The target is an MmcQ/YjbR family DNA-binding protein from Eubacteriales.

Target sequence: MSYKDDIHKFIKENYNIEADYPWEKTPDYSVFRHNHNKKWFALVMNIEKKRLNIDVEENIDIINLKCPPELIGSLRSKKGILPAYHMNKEHWITVLLDGTYPLENIYDLIEISYDLTK

Starting nanobody, numbered sequentially along the chain: ELQLVESGGGLVQAGGSLTVSCAASGFNINYFTMGWSRQAPGKERELVAYITSDGDTNYEDTVKGRFTISRDNAKNTLYLQMNSLKPEDTAMYYCARKRSVLGPTWYWGQGTQVTVSG

The predicted pose of the binder on its target:
């Protein structure tokens, strides 16, 4: 199971922002960006688990979110939060969308990323 | 910006009823666990009731059967209906939103005073 659709709905309902799909080669990858400054605050991808150093041949939905550097250490200690995939690890985190990390807490993290980038 | 503004407190006689309200802004309350806490003079703050995003409610034992938490998602407003009030219910009542990813666990407002006289 995946929280991907829940996240799209949350962002649309709270910020009136639709996903962008900027990559032809990975058309399911979505970016959420502020309307006024175009900065990215969330990126949703489907990737192989091995790219997260999980030795299982399965894909997983993830979200990348910007985070205050002072909180990254404590956040990365939580199950379902990993060092940022493909983003600056000092400013971003990766969150698994498979139910390992609670959905309500993911909404909190989205709000933090949104506020940091506005 | 996240704001929780409580209202509806006042002076009420023992056995009476009172409803306190909390207007939320900057987020939609339907996505989060919302609650009421209270703090009497010289005592620690205690969680009185909460309602989850799914609508499940929980009450502290001393108020169960007398207090009812509810919300109006369209008005983005949380309520606490307090019946059969006792002098020991005298406290500052705070609207709260669960914030599990930032310490402390809850974000809360300025409060509204409820005073129950004998």
């Amino acid at each position: 199971m995946s929280y991907k659709d829940d996240i799209h709905k949350f962002i649309k309902e709270n910020y009136n922002i639709e996903a962008d799909y900027p990559w032809e080669k990975t058309p399911d990858y979505s970016v959420f960006r502020h309307n006024h400054n175009k900065k990215w605050f969330a990126l949703v991808m489907n990737i192989e688990k091995k790219r997260l150093n999980i030795d299982v041949e399965e894909n997983i939905d993830i979200i990348n979110l910007k985070c205050p550097p002072e909180l990254i250490g404590s956040l990365r200690s939580k199950k379902g939060i990993l060092p940022a995939y493909h983003m600056n690890k000092e400013h971003w985190i990766t969150v698994l969308l498979d139910g390992t990390y609670p959905l309500e807490n993911i909404y909190d993290l989205i709000e933090i990323s949104y506020d940091l980038t506005k | 910006e996240l704001q929780l503004v409580e209202s509806g407190g006042g002076l009420v006689q023992a056995g009476g009823s009172l409803t306190v309200s909390c207007a939320a802004s900057g987020f939609n309350i339907n996505y989060f666990t919302m609650g009421w806490s209270r703090q009497a003079p010289g005592k620690e703050r205690e969680l009185v009731a909460y309602i989850t995003s799914d609508g499940d409610t929980n009450y502290e034992d001393t108020v169960k059967g007398r207090f009812t938490i509810s919300r109006d998602n369209a008005k983005n407003t949380l309520y606490l209906q307090m019946n059969s009030l006792k002098p020991e219910d005298t406290a500052m009542y705070y609207c709260a939103r669960k914030r599990s990813v930032l310490g402390p666990t809850w974000y809360w407002g300025q409060g509204t005073q409820v005073t129950v006289s004998g």

Every structure and change in binding described here is computed, not measured.

## Variant 1: Arg99

Problem: The binder's Arg99, in CDR3, only grazes the target's Asp108 and Ile112. Does phenylalanine in place of Arg99 make a weaker binder?

Solution: No, it is predicted to be stronger, and becomes the current lead. Phe99 rests against both residues, and binder Leu102 gains contact with target Leu75. The ring probably covers this partly nonpolar patch better than arginine.

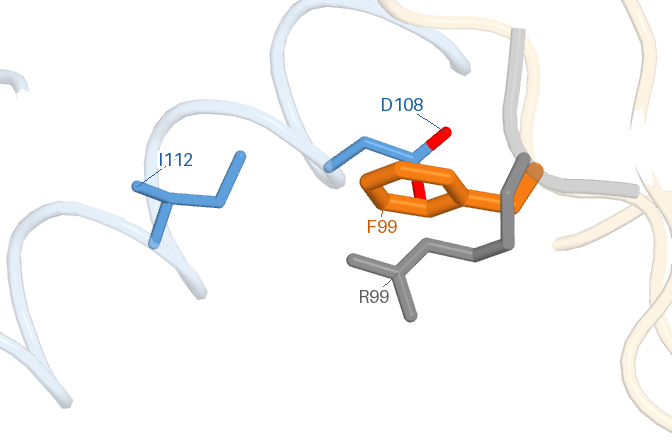
Phenylalanine (orange) in place of Arg99 (gray), with target Asp108 and Ile112 (blue). The close-ups each come from a single predicted structure, whose polar contacts are dashed; some don't hold up in repeat predictions, and the text doesn't count them.

## Variant 2: Leu102

Problem: In CDR3, Leu102 lies against target Leu71 and Leu75. Does valine in place of Leu102 outperform the current lead?

Solution: No, they are predicted to perform alike, so leucine stays. Valine keeps Leu71 and loses Leu75, perhaps compensating through a new backbone hydrogen bond to target Lys78.

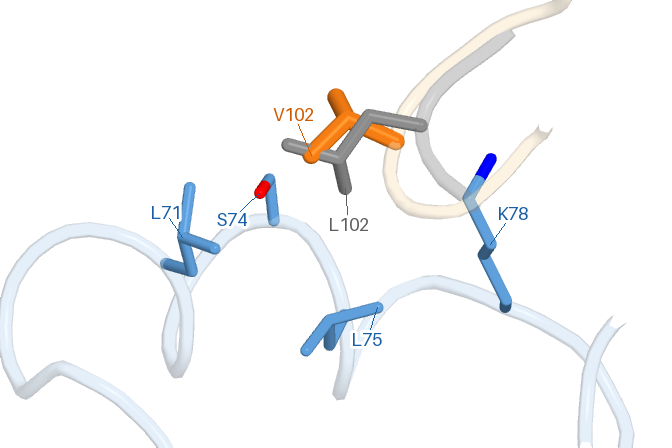
Valine in place of Leu102, with target Leu71, Leu75 and Lys78.

## Variant 3: Tyr31 and Phe99

Problem: Tyr31, in CDR1, contacts target Phe10 and Tyr107 and hydrogen-bonds to Glu13, while Phe99 meets target Asp108 and Ile112. Does leucine in place of Tyr31, with histidine in place of Phe99, reduce affinity?

Solution: Yes, predicted affinity decreases. Leu31 lacks the Glu13 bond, His99 loses Ile112, and other contacts rearrange. Either mutation could be responsible.

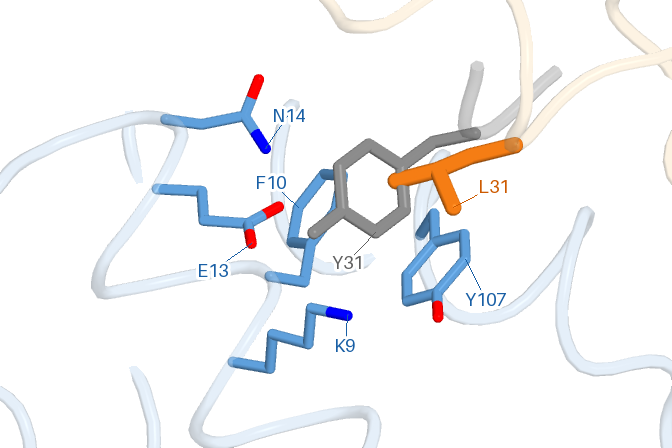
Leucine in place of Tyr31, with target Phe10, Glu13 and Tyr107.

## Variant 4: Phe32

Problem: CDR1's Phe32 nestles against target Phe10, Glu104 and Tyr107. Is binding enhanced by histidine in place of Phe32?

Solution: No, modelled binding is essentially unaltered, and phenylalanine stays. Histidine hydrogen-bonds to target Asp108 and Glu111 instead, and binder Ser53 bonds to Glu104. These polar contacts may offset the lost packing.

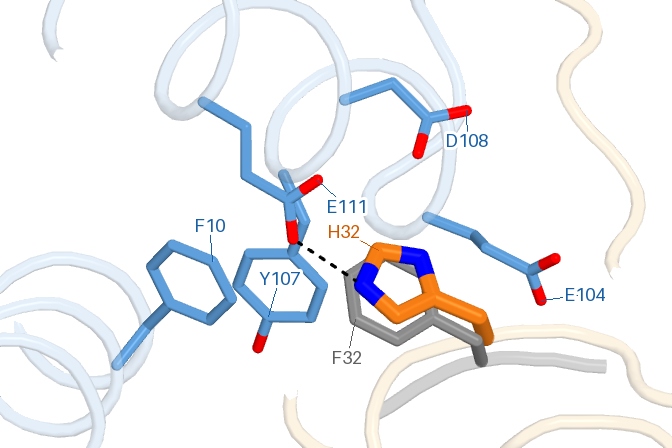
Histidine in place of Phe32, with target Phe10, Tyr107, Asp108 and Glu111.

## Variant 5: Thr33

Problem: Thr33, in CDR1, holds target Glu104 through backbone and side-chain hydrogen bonds. Is lysine in place of Thr33 a neutral change?

Solution: No, it is predicted to be highly detrimental. Only the backbone bond survives. Despite its opposite charge, lysine forms no salt bridge with the glutamate, possibly because it is too long.

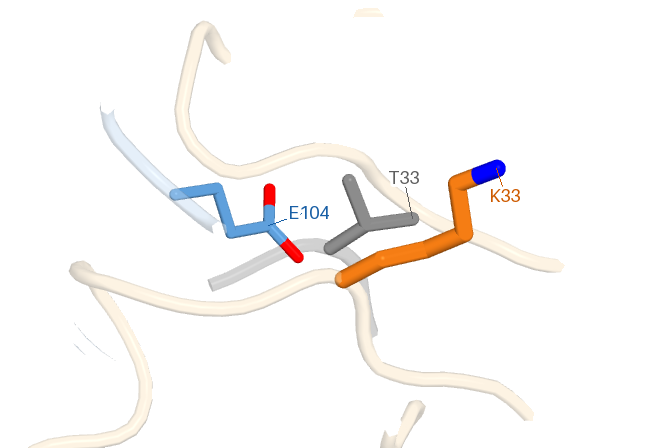
Lysine in place of Thr33, with target Glu104.

## Variant 6: Phe32

Problem: The binder's Phe32 ring touches target Phe10, Glu104 and Tyr107. Is it true that a variant with leucine in place of Phe32 binds more poorly?

Solution: Yes, far more poorly in the prediction, with no reliable pose. Since histidine is tolerated, the position may need a flat ring more than hydrophobicity alone.

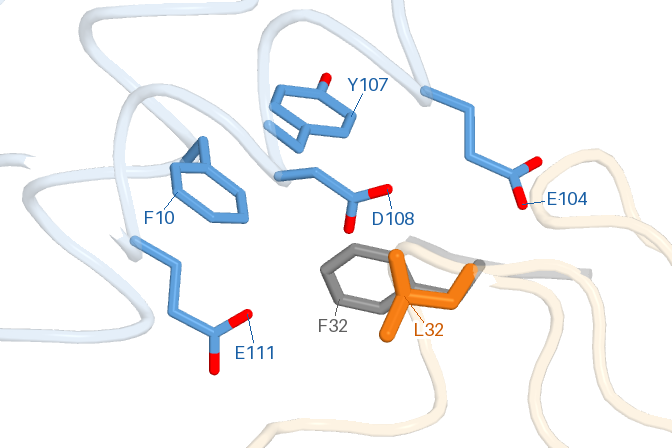
Leucine in place of Phe32, with target Phe10, Glu104 and Tyr107.

## Variant 7: Thr33

Problem: Would isoleucine in place of Thr33, which bonds to target Glu104, make a weaker binder?

Solution: Yes, it is predicted to be much weaker. Ile33 touches Glu104 without hydrogen-bonding, and binder Phe32 loses contact with that glutamate. Isoleucine branches like threonine but is larger and lacks the hydroxyl, a likely mismatch for a carboxylate.

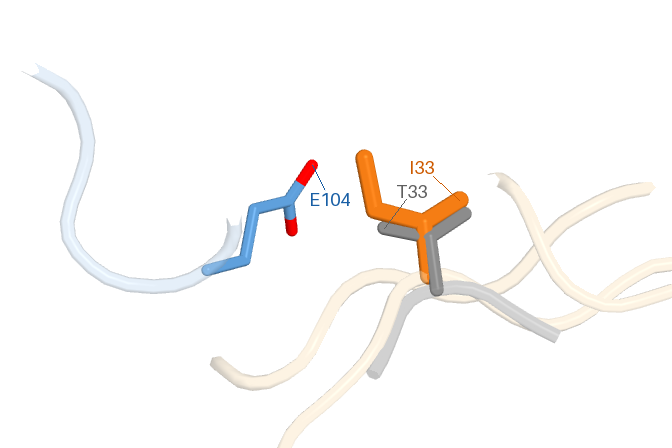
Isoleucine in place of Thr33, with target Glu104.

## Variant 8: Thr33

Problem: Aspartate in place of Thr33 swaps the hydroxyl that bonds to target Glu104 for an acid. Does it outperform the current lead?

Solution: No, it is predicted to underperform badly. Its placement is too uncertain to read contacts from, but repulsion between the negative charges is a plausible cause.

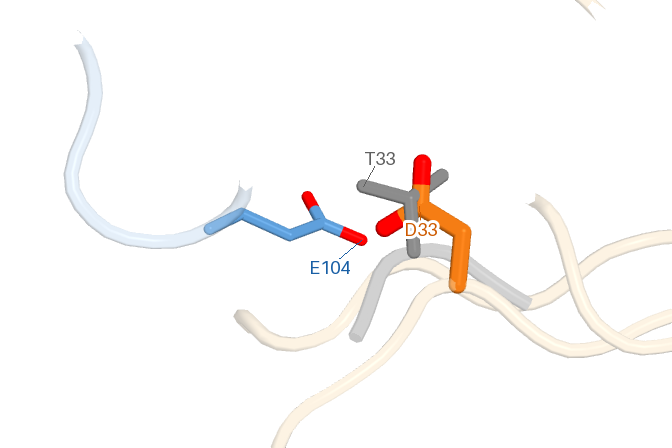
Aspartate in place of Thr33, with target Glu104.

## Variant 9: Tyr31

Problem: The binder's Tyr31 spans target Phe10, Glu13 and Tyr107. Does asparagine in place of Tyr31 reduce affinity?

Solution: Yes, computed affinity drops. Only the Tyr107 contact remains. Asparagine is apparently too short to cover Phe10 or reach Glu13.

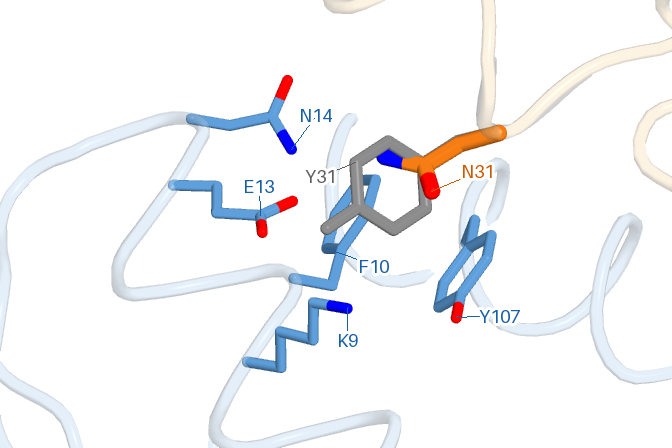
Asparagine in place of Tyr31, with target Phe10, Glu13 and Tyr107.

## Variant 10: Arg97

Problem: Arg97, in CDR3, forms salt bridges with target Asp108 and Glu111. Is binding enhanced by asparagine in place of Arg97?

Solution: No, predicted binding is greatly diminished, and no dependable pose emerges. A short, neutral amide presumably cannot replace a long cation between two acids.

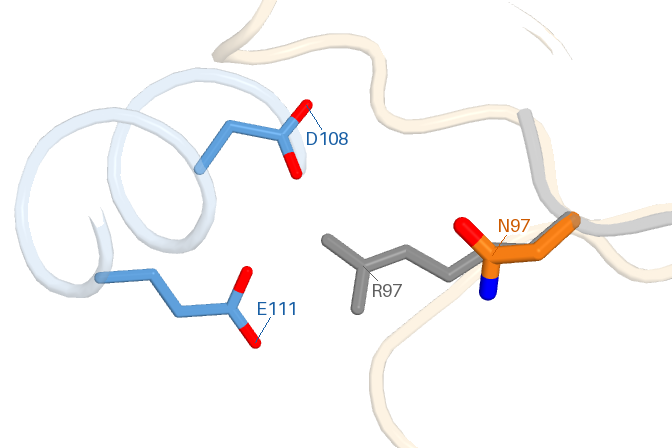
Asparagine in place of Arg97, laid onto the earlier design's pose, with target Asp108 and Glu111.

## Variant 11: Asn28

Problem: CDR1's Asn28 leans on target Asn14 and makes a backbone hydrogen bond to it. Is arginine in place of Asn28 neutral?

Solution: No, it is predicted to be beneficial, and joins Phe99 in the current lead. The Asn14 contacts persist, and binder Tyr31 now also presses against target Glu13. A positive charge near that glutamate may help, although no salt bridge appears.

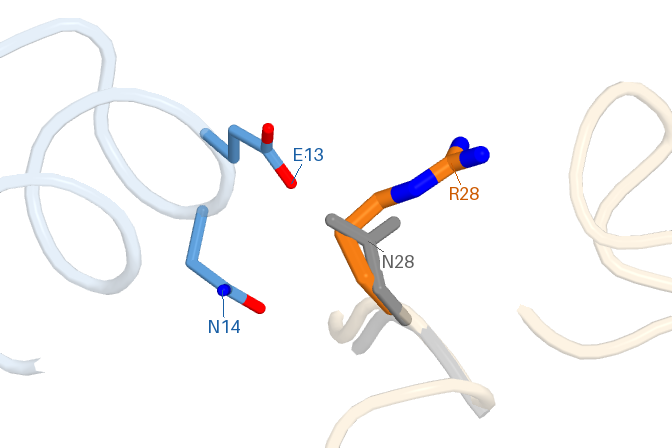
Arginine in place of Asn28, with target Glu13 and Asn14.

## Variant 12: Arg28

Problem: The new Arg28 sits against target Asn14. Would a colleague be right to expect poorer binding with tyrosine in place of Arg28?

Solution: Yes, modelled binding is far poorer. Tyrosine contacts target Glu13 and Asn14, and binder Phe99 gains packing against target Ile112. However, the backbone bond to Asn14 disappears, which may outweigh those gains.

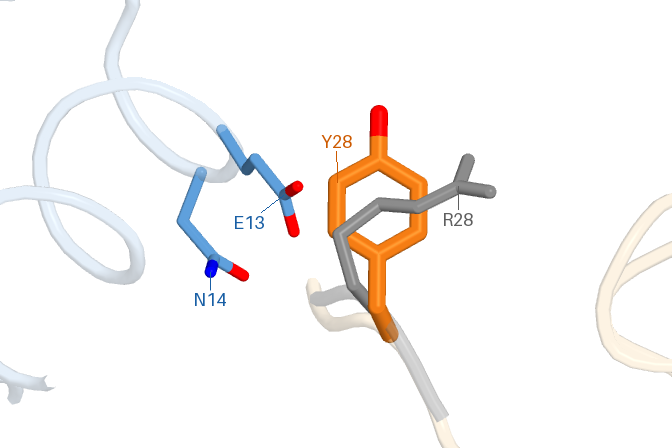
Tyrosine in place of Arg28, with target Glu13 and Asn14.

## Variant 13: Phe27 and Phe32

Problem: In CDR1, Phe27 just brushes target Asn14 and Glu111, while Phe32 lies against target Phe10, Glu104 and Tyr107. Does valine in place of Phe27, with leucine in place of Phe32, weaken the binder?

Solution: Yes, it is predicted to be weaker. Val27 remains peripheral, and Leu32 keeps only a glancing contact with Glu104. Losing the ring at 32 is the likelier cause, given variant 6, though valine's own effect is unknown.

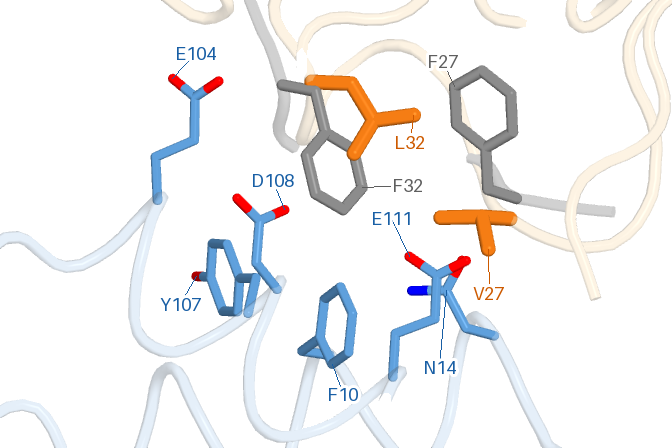
Valine in place of Phe27 and leucine in place of Phe32, with target Phe10, Asn14, Glu104 and Tyr107.

## Variant 14: Ser100 and Pro104

Problem: In CDR3, Ser100 skims target Asn105 and Asp108, while the binder's Pro104 makes no lasting target contact. Does glycine in place of Ser100, with valine in place of Pro104, outperform the current lead?

Solution: Yes, it is predicted to, and both mutations are kept. Gly100 makes backbone hydrogen bonds to Asn105 and Asp108, while Val104 stays off the interface. Binder Val101 and Leu102 gain backbone bonds to target Tyr101 and Lys78, respectively, though Leu102 leaves target Leu71. The loop may be freer to settle, but neither mutation can be credited alone.

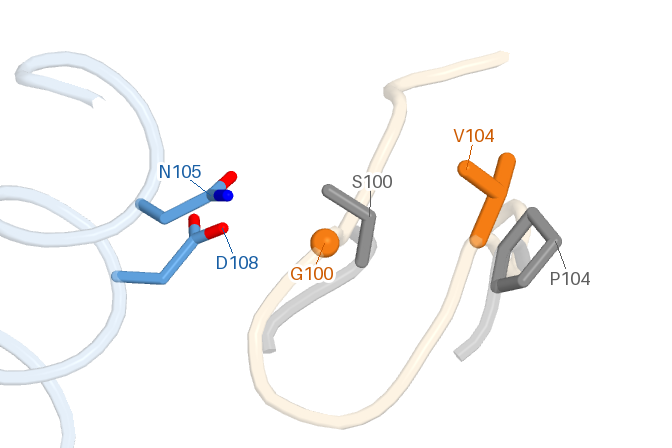
Glycine in place of Ser100 and valine in place of Pro104, with target Asn105 and Asp108.

## Variant 15: Thr33

Problem: The binder's Thr33 still hydrogen-bonds to target Glu104. Does asparagine in place of Thr33 reduce affinity?

Solution: Yes, predicted affinity falls sharply. Asparagine keeps both kinds of hydrogen bond and adds packing against Glu104, so the contacts do not explain the loss.

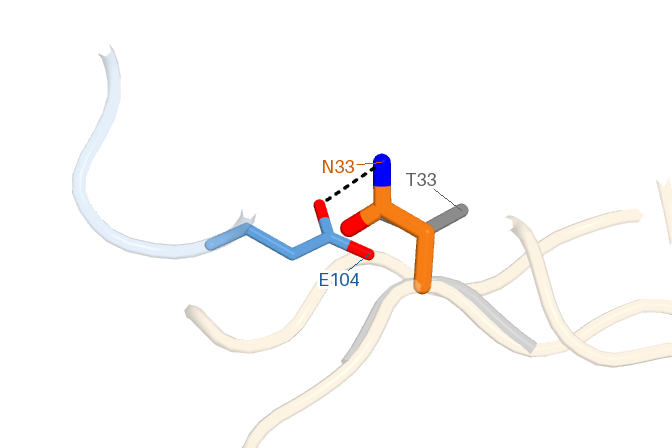
Asparagine in place of Thr33, with target Glu104.

## Variant 16: Arg97

Problem: The binder's Arg97 pairs with target Asp108 and Glu111. Is binding enhanced by histidine in place of Arg97?

Solution: No, computed binding is much diminished, and the pose is uncertain. Histidine is shorter and mostly uncharged, so like asparagine it probably cannot bridge the acids.

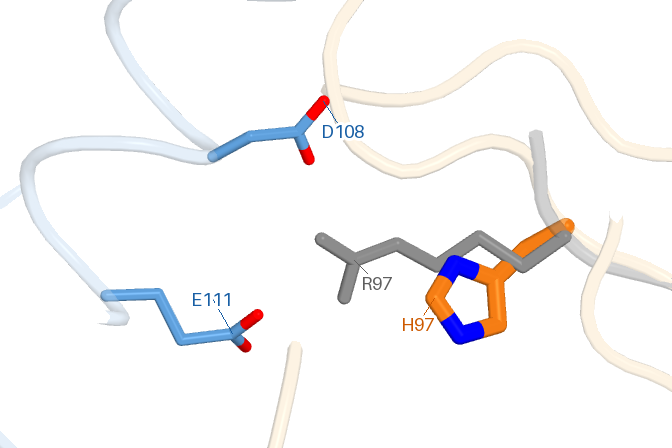
Histidine in place of Arg97, laid onto the earlier design's pose, with target Asp108 and Glu111.

## What the predictions favor

The best design is variant 14, carrying Arg28, Phe99, Gly100 and Val104. It is predicted to bind far better than the starting nanobody, with a confidently modelled interface.

Final sequence: ELQLVESGGGLVQAGGSLTVSCAASGFRINYFTMGWSRQAPGKERELVAYITSDGDTNYEDTVKGRFTISRDNAKNTLYLQMNSLKPEDTAMYYCARKFGVLGVTWYWGQGTQVTVSG

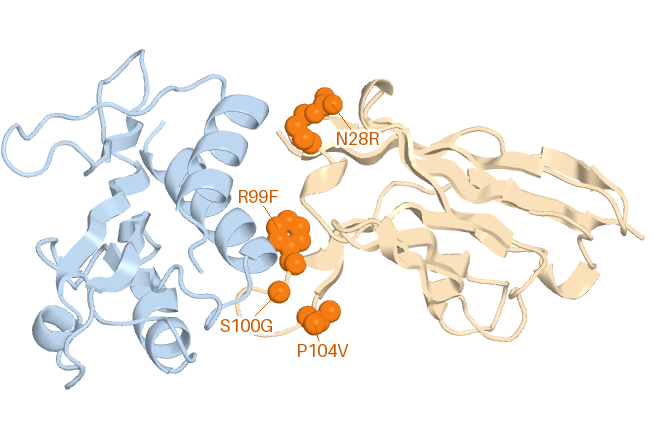
The final complex, with the target pale blue, the binder pale orange and the mutated side chains as orange spheres.

The predictions favor a binder that satisfies the target's acidic helix, with threonine at 33 for Glu104 and arginine at 97 for Asp108 and Glu111. Every replacement tried at either position is very costly.

Against target Phe10 and Tyr107, they favor rings: tyrosine at 31, which also bonds to Glu13, and phenylalanine at 32, where histidine does about as well through different contacts. At 28, arginine does best of those tried and preserves the backbone bond to target Asn14.

In CDR3, they favor phenylalanine at 99 and the Gly100 and Val104 pair, with nonpolar side chains at 101 and 102 facing the patch around target Leu75. The changes to avoid are replacing Thr33 or Arg97, removing the rings at 31 or 32, and putting tyrosine at 28.